Mutating a minibinder against an archaeal arginine decarboxylase

The target was an archaeal arginine decarboxylase, or possibly one domain of it: MAGTIIRPKSVYLCSGFGQGLSKLEALDNALLEAGIGDLSLITVTSILPPKFKVVQEMPANIRGCTVPCIISKAFGVKGDTISAAMVIARTYREDGSEDIGLVAEAHALGPENVAIEMAKEEIRRMAQRRGLRLKIVKIASASGIVEEVYGCAVACAVML

The starting binder was a helical protein of 91 residues: HNEYTKEEVIKRLNELDAQMDEVYEEVDKNIENGKLTKADKKWIKVFFDLLDLQAETDKLIREGEYDEAYKEIEEMAEELEKAKAERKAAQ

The site on the target comprised strand residues Y92 and R133 to I136, a loop from R93 to E98, K51 in another loop, and helical residues E117, K120 and R124. The binder's first helix laid Y24 and I31 against the Y92 region, while its D17 and D21 paired with target K135, and its D28 and E32 with target K51. The second helix supplied the nonpolar I44, F47, F48 and L51, followed by the charged D52, D58 and R62.

All structures and outcomes here came from computation, and no affinity was measured. Each design was made from, and compared with, the best one so far, called the template. Mutations always refer to the binder.

The first design combined Y24→F and F48→I, and its predicted affinity was much lower. The binder's tyrosine had rested against target Y92 and hydrogen bonded to the backbone of G96 and E98. Phenylalanine kept the ring contact but had no hydroxyl for those bonds. At position 48, isoleucine still met target R133 but lost the backbone hydrogen bond to it and the contact with E94. Either change could have been costly.

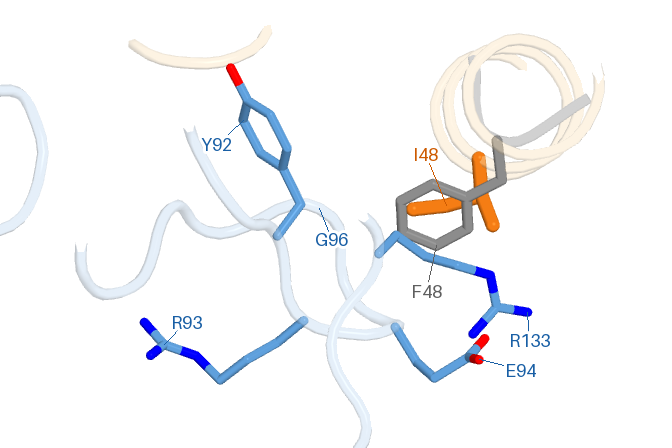
F48→I near target Y92, E94 and R133, with the old side chain gray, the new one orange and target residues blue. In every panel, a dashed line is a polar contact in that particular model; a bond that most other predictions lack is treated as absent in the text.

I31→R with Q54→E was predicted to improve binding. Arginine kept the isoleucine's contacts with target G96 and S97, and added a salt bridge to D95 and a hydrogen bond to its backbone. Position 54 only grazed the target before and after. The arginine, long and positive beside an acidic loop, was the likelier source of the gain, though it was not tested alone. Both mutations entered the template.

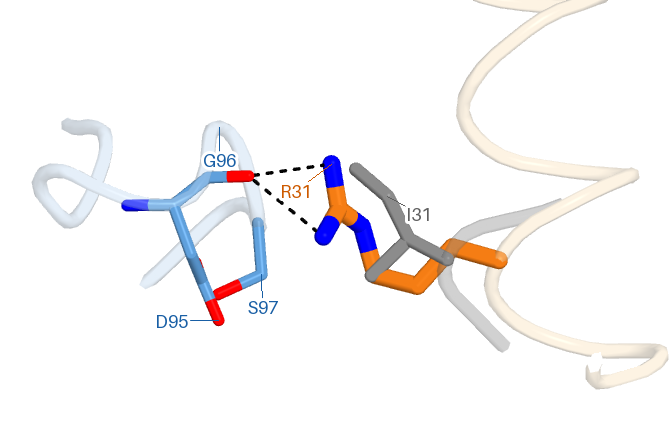
I31→R beside target D95, G96 and S97.

With R31→K, F48→I and E54→L, predicted binding was weaker. Lysine preserved the salt bridge to target D95 but not the backbone hydrogen bond or the fit against G96 and S97, so charge alone did not reproduce the arginine's contacts. Isoleucine hardly reached target Y92, E94 and R133, which the phenylalanine had covered. The new leucine leaned on target K135, apparently without making up the difference.

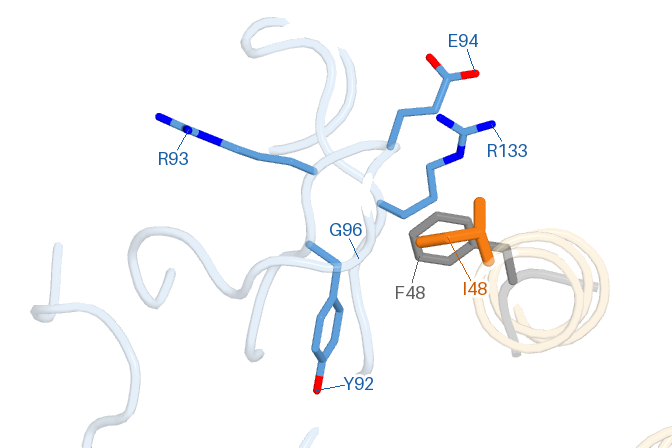
F48→I facing target Y92, E94 and R133.

Y24→E, E32→Q and F47→V together were predicted to destabilize the complex severely. The binder could no longer be placed reliably, so there were no new contacts to read. The mutations had removed both rings that met target Y92, along with a charge that paired with K51.

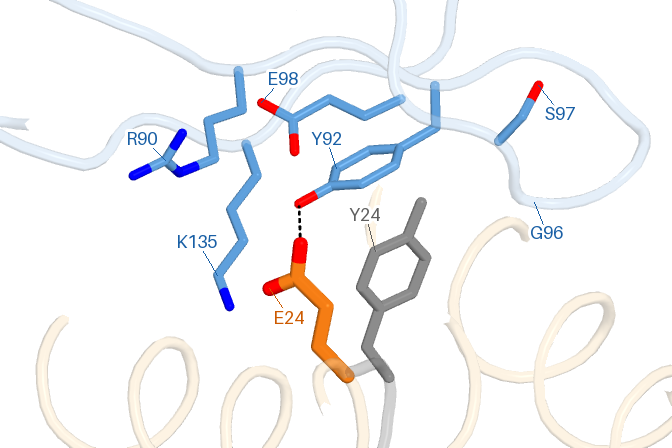
Y24→E with target Y92, G96, E98 and their neighbors.

T37→S and E79→K left predicted affinity essentially unchanged. These positions, in a binder loop and the third helix, made no lasting contact with the target in either form, which probably explained why even a charge reversal was tolerated. The template stayed as it was.

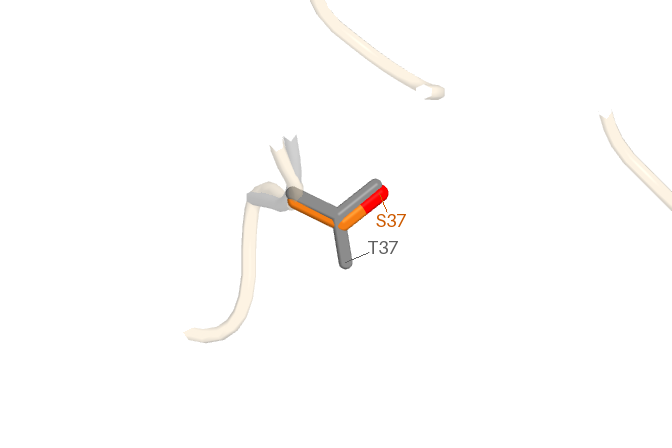
T37→S, with no target residue near enough to be drawn.

For Y24→H, I44→Y and F47→E, predicted binding was far weaker, and again no dependable arrangement of the complex emerged. In the template, these residues had covered target Y92 and the loop around D95 and G96. Putting a carboxylate in place of a phenyl ring near that acidic loop was plausibly unfavorable, but the three effects could not be separated.

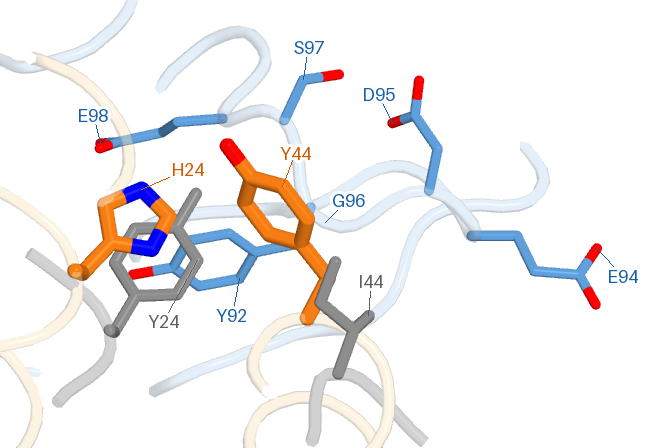
Y24→H and I44→Y near target Y92 and the loop from E94 to E98.

The single mutation I44→L was predicted to impair binding. Isoleucine had touched target D95 and G96, whereas leucine touched only G96. The binder's R31 also lost its hydrogen bond to the D95 backbone and came close to the like charge of target K51. The two isomers differ only in branching, which suggested that shape here helped seat the loop against the binder.

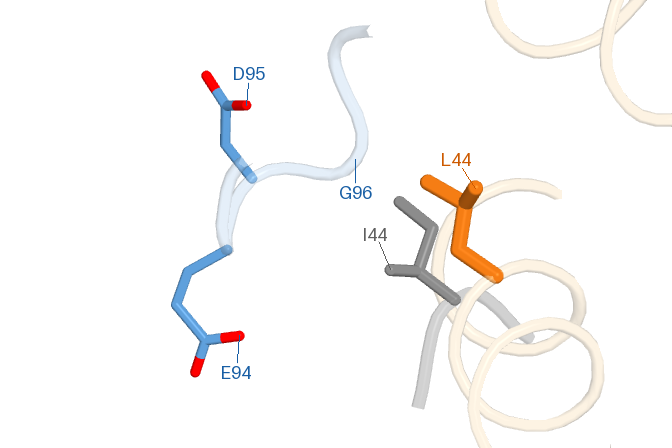
I44→L beside target E94, D95 and G96.

Predicted affinity was also lower with F47→L alone. Leucine still met target Y92, but the binder's neighboring F48 no longer did. A broad aromatic face probably supported this patch better than a smaller aliphatic group.

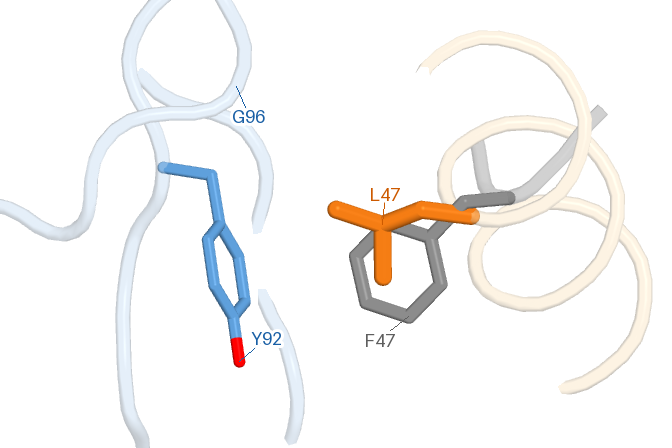
F47→L next to target Y92 and G96.

Y24→E, this time by itself, was predicted to weaken binding. Glutamate stayed against target Y92 but lost the hydrogen bonds to the G96 and E98 backbone, and the binder's L51 lost touch with Y92. A carboxylate cannot donate a hydrogen bond as tyrosine's hydroxyl can, a likely reason for the decline. The drop was smaller than when E32→Q and F47→V accompanied it, implying that one or both had added to that loss.

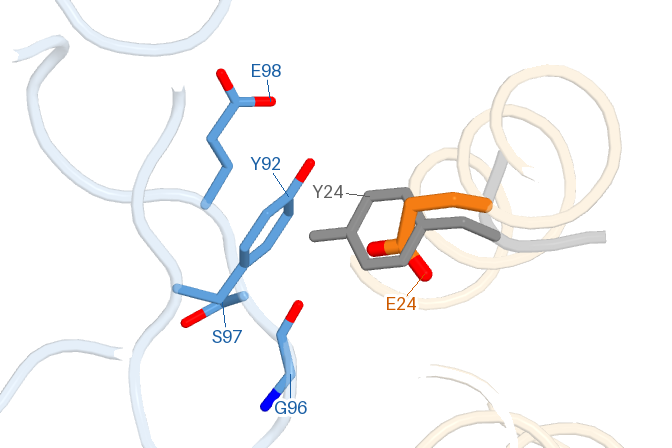
Y24→E against target Y92, G96, S97 and E98.

F48→L was predicted to stabilize the complex. Leucine kept contact with target E94 and R133, while giving up Y92 and the backbone hydrogen bond to R133. Elsewhere, binder D17, L51 and A55 settled against target K135, R133 and R124, respectively, although I44 left the loop and R62 lost its salt bridge to E117. The smaller side chain may have let the second helix sit more snugly, but the mixed changes gave no clear explanation. L48 joined the template.

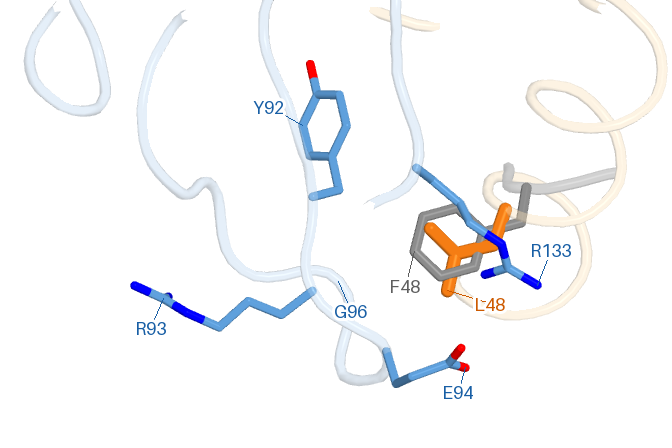
F48→L among target Y92, E94 and R133.

Pairing Y24→Q with D52→W lowered predicted affinity sharply. Glutamine retained a hydrogen bond to the target's G96 backbone but lost Y92 and E98. Tryptophan only brushed target R133, where aspartate had formed a salt bridge. The binder's D28 also lost its pairing with K51 and approached the acidic E98, so both helices had given up favorable contacts.

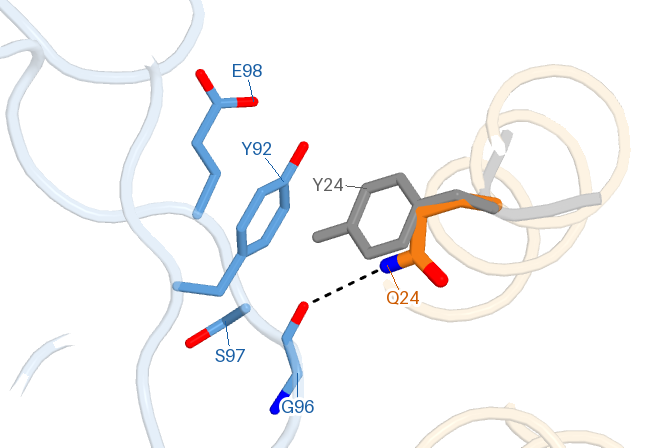
Y24→Q near target Y92, G96, S97 and E98.

E32→H with L48→I was predicted to impair binding. Histidine did not maintain the glutamate's salt bridge to target K51, and isoleucine met R133 but not E94. Isoleucine branches close to the backbone and may have fitted this spot less well than leucine, although it was only ever tested alongside other mutations.

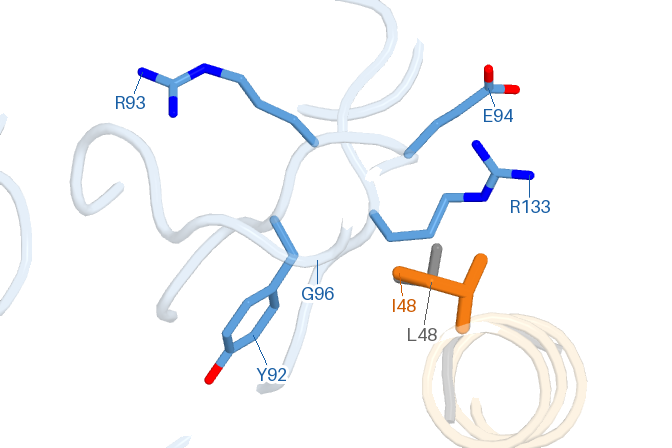
L48→I beside target Y92, E94 and R133.

The design carrying K6→E, F47→W and D52→E had weaker predicted binding. Position 6 lost only a glancing approach to target N113 and E117, and tryptophan kept the contact with Y92. Glutamate preserved the salt bridge to target R133 but no longer lay closely against it, and neither did binder L51. Binder Y24 also lost its hydrogen bond to E98. The longer acid may have loosened the fit, but no one mutation could be blamed.

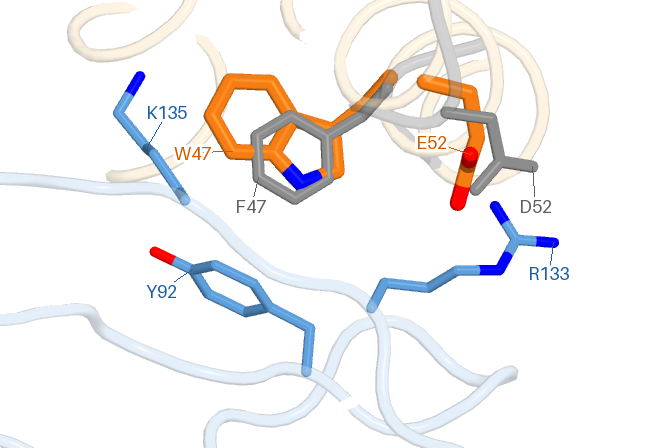
F47→W and D52→E with target Y92, R133 and K135.

F47→Q, L51→A and E54→M were predicted to impair binding greatly. Glutamine left target Y92 and hydrogen bonded to the G96 backbone, while binder Y24 lost its own bond there. Alanine was too short to span target Y92, R133 and K135 as leucine had. Methionine gained contact with K135, but that seemed poor compensation for thinning the nonpolar center of the interface.

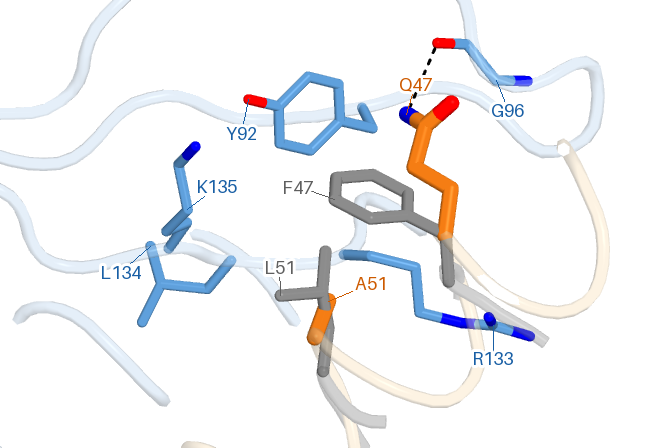
L51→A and F47→Q near target Y92, G96, R133 and K135.

With D21→E, E32→L and D58→N, predicted affinity was far lower. The three positions lost their salt bridges to target K135, K51 and R124, respectively. A new bridge from binder E54 to K135 and a restored one from R62 to E117 did not rescue the design. D21→E kept the charge yet lost its partner, suggesting that the placement of an acid mattered too.

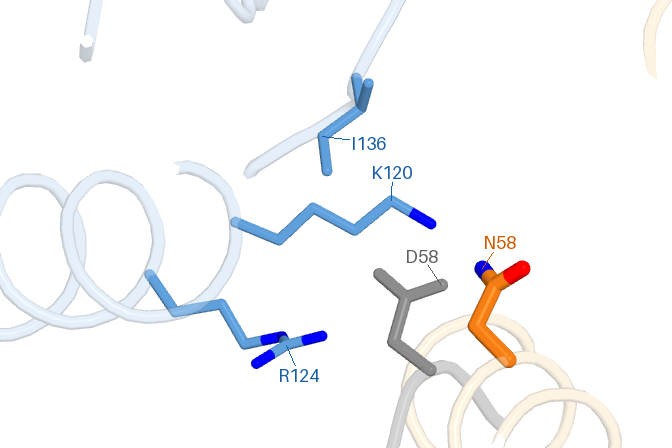
D58→N near target K120, R124 and I136.

Y24→Q, R31→H and L48→Q were predicted to destabilize the complex heavily, and the binder's position became too uncertain to assign contacts. The replaced residues had engaged target Y92, much of the adjoining loop and R133. Shorter or more polar substitutes presumably could not hold that surface together.

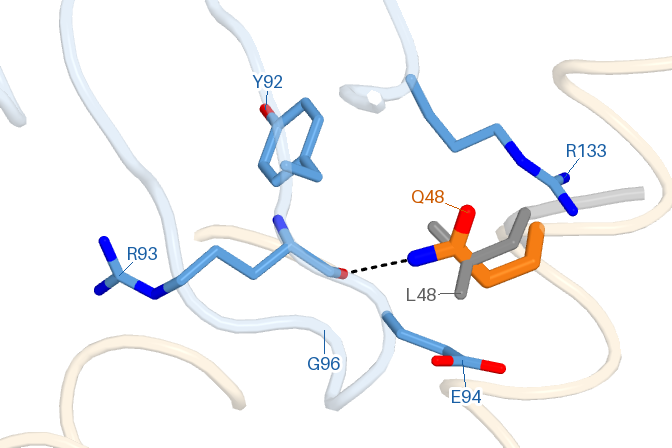
L48→Q facing target Y92, E94 and R133.

For F47→W, A55→D and R62→D, predicted binding was stronger. Tryptophan maintained the contact with target Y92, and D55 added a salt bridge to R124 where alanine had merely touched it. D62 formed a salt bridge to target K120. Some like charges were tolerated, with D62 near target E117 and binder K59 near R124. Because W47 had also appeared in a design predicted to be weaker, the new acids were the more tempting explanation, though neither was isolated. All three mutations entered the template.

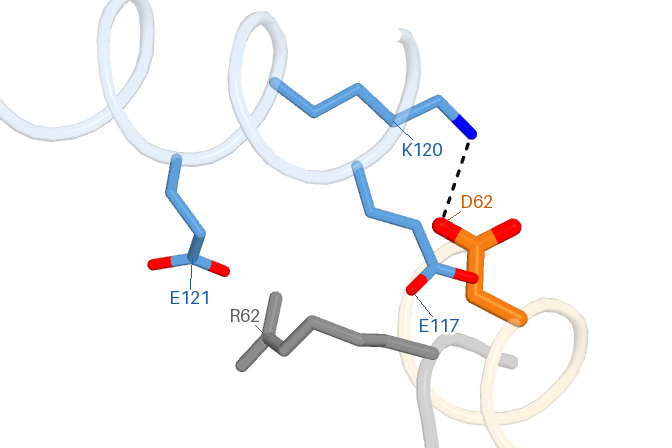
R62→D beside target E117, K120 and E121.

A18→E, W47→M and L80→F gave lower predicted affinity. Positions 18 and 80 stayed clear of the target, while methionine only skimmed Y92, which tryptophan had rested against. Loss of the ring was the likeliest cause, in keeping with F47→L, although effects on the binder's own fold could not be excluded.

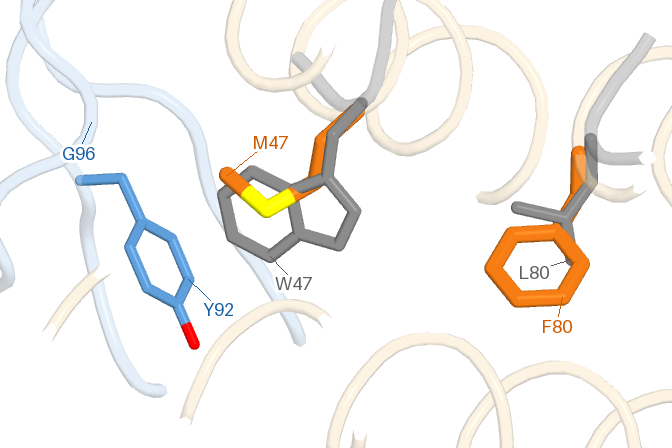
W47→M and L80→F, with target Y92 and G96.

The best design overall carried I31→R, F47→W, F48→L, Q54→E, A55→D and R62→D. Its interface was modelled with confidence, and its predicted binding was much stronger than that of the starting design.

Its sequence was: HNEYTKEEVIKRLNELDAQMDEVYEEVDKNRENGKLTKADKKWIKVWLDLLDLEDETDKLIDEGEYDEAYKEIEEMAEELEKAKAERKAAQ

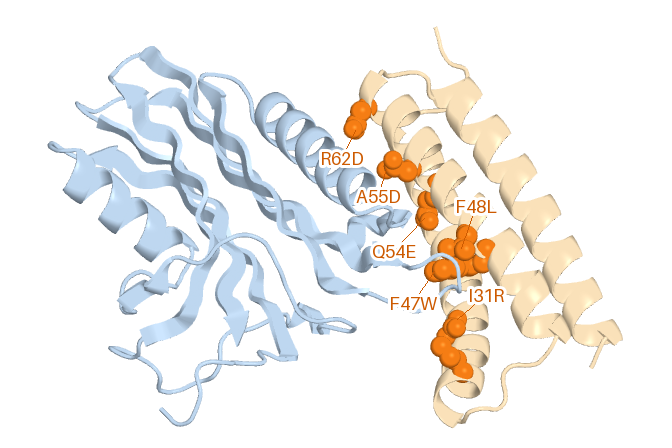
The final complex, with the target pale blue, the binder pale orange and the side chains that differ from the start as orange spheres.

The predictions favored a binder that surrounded target Y92 with tyrosine at 24, an aromatic ring at 47 and leucine at 51, with the tyrosine also hydrogen bonding to the loop backbone. Leucine at 48, against target E94 and R133, was preferred to phenylalanine, and isoleucine at 44 to leucine. Around this center they favored complementary charge, though most of that evidence came from combined mutations: arginine at 31 for target D95, and acids at 17 and 21 for K135, 28 and 32 for K51, 52 for R133, and 55, 58 and 62 for R124 and K120. The changes to avoid, by these predictions, were replacing Y24, losing the ring at 47, putting isoleucine at 48, making the center smaller and more polar, and removing or lengthening acids that already reached their partners.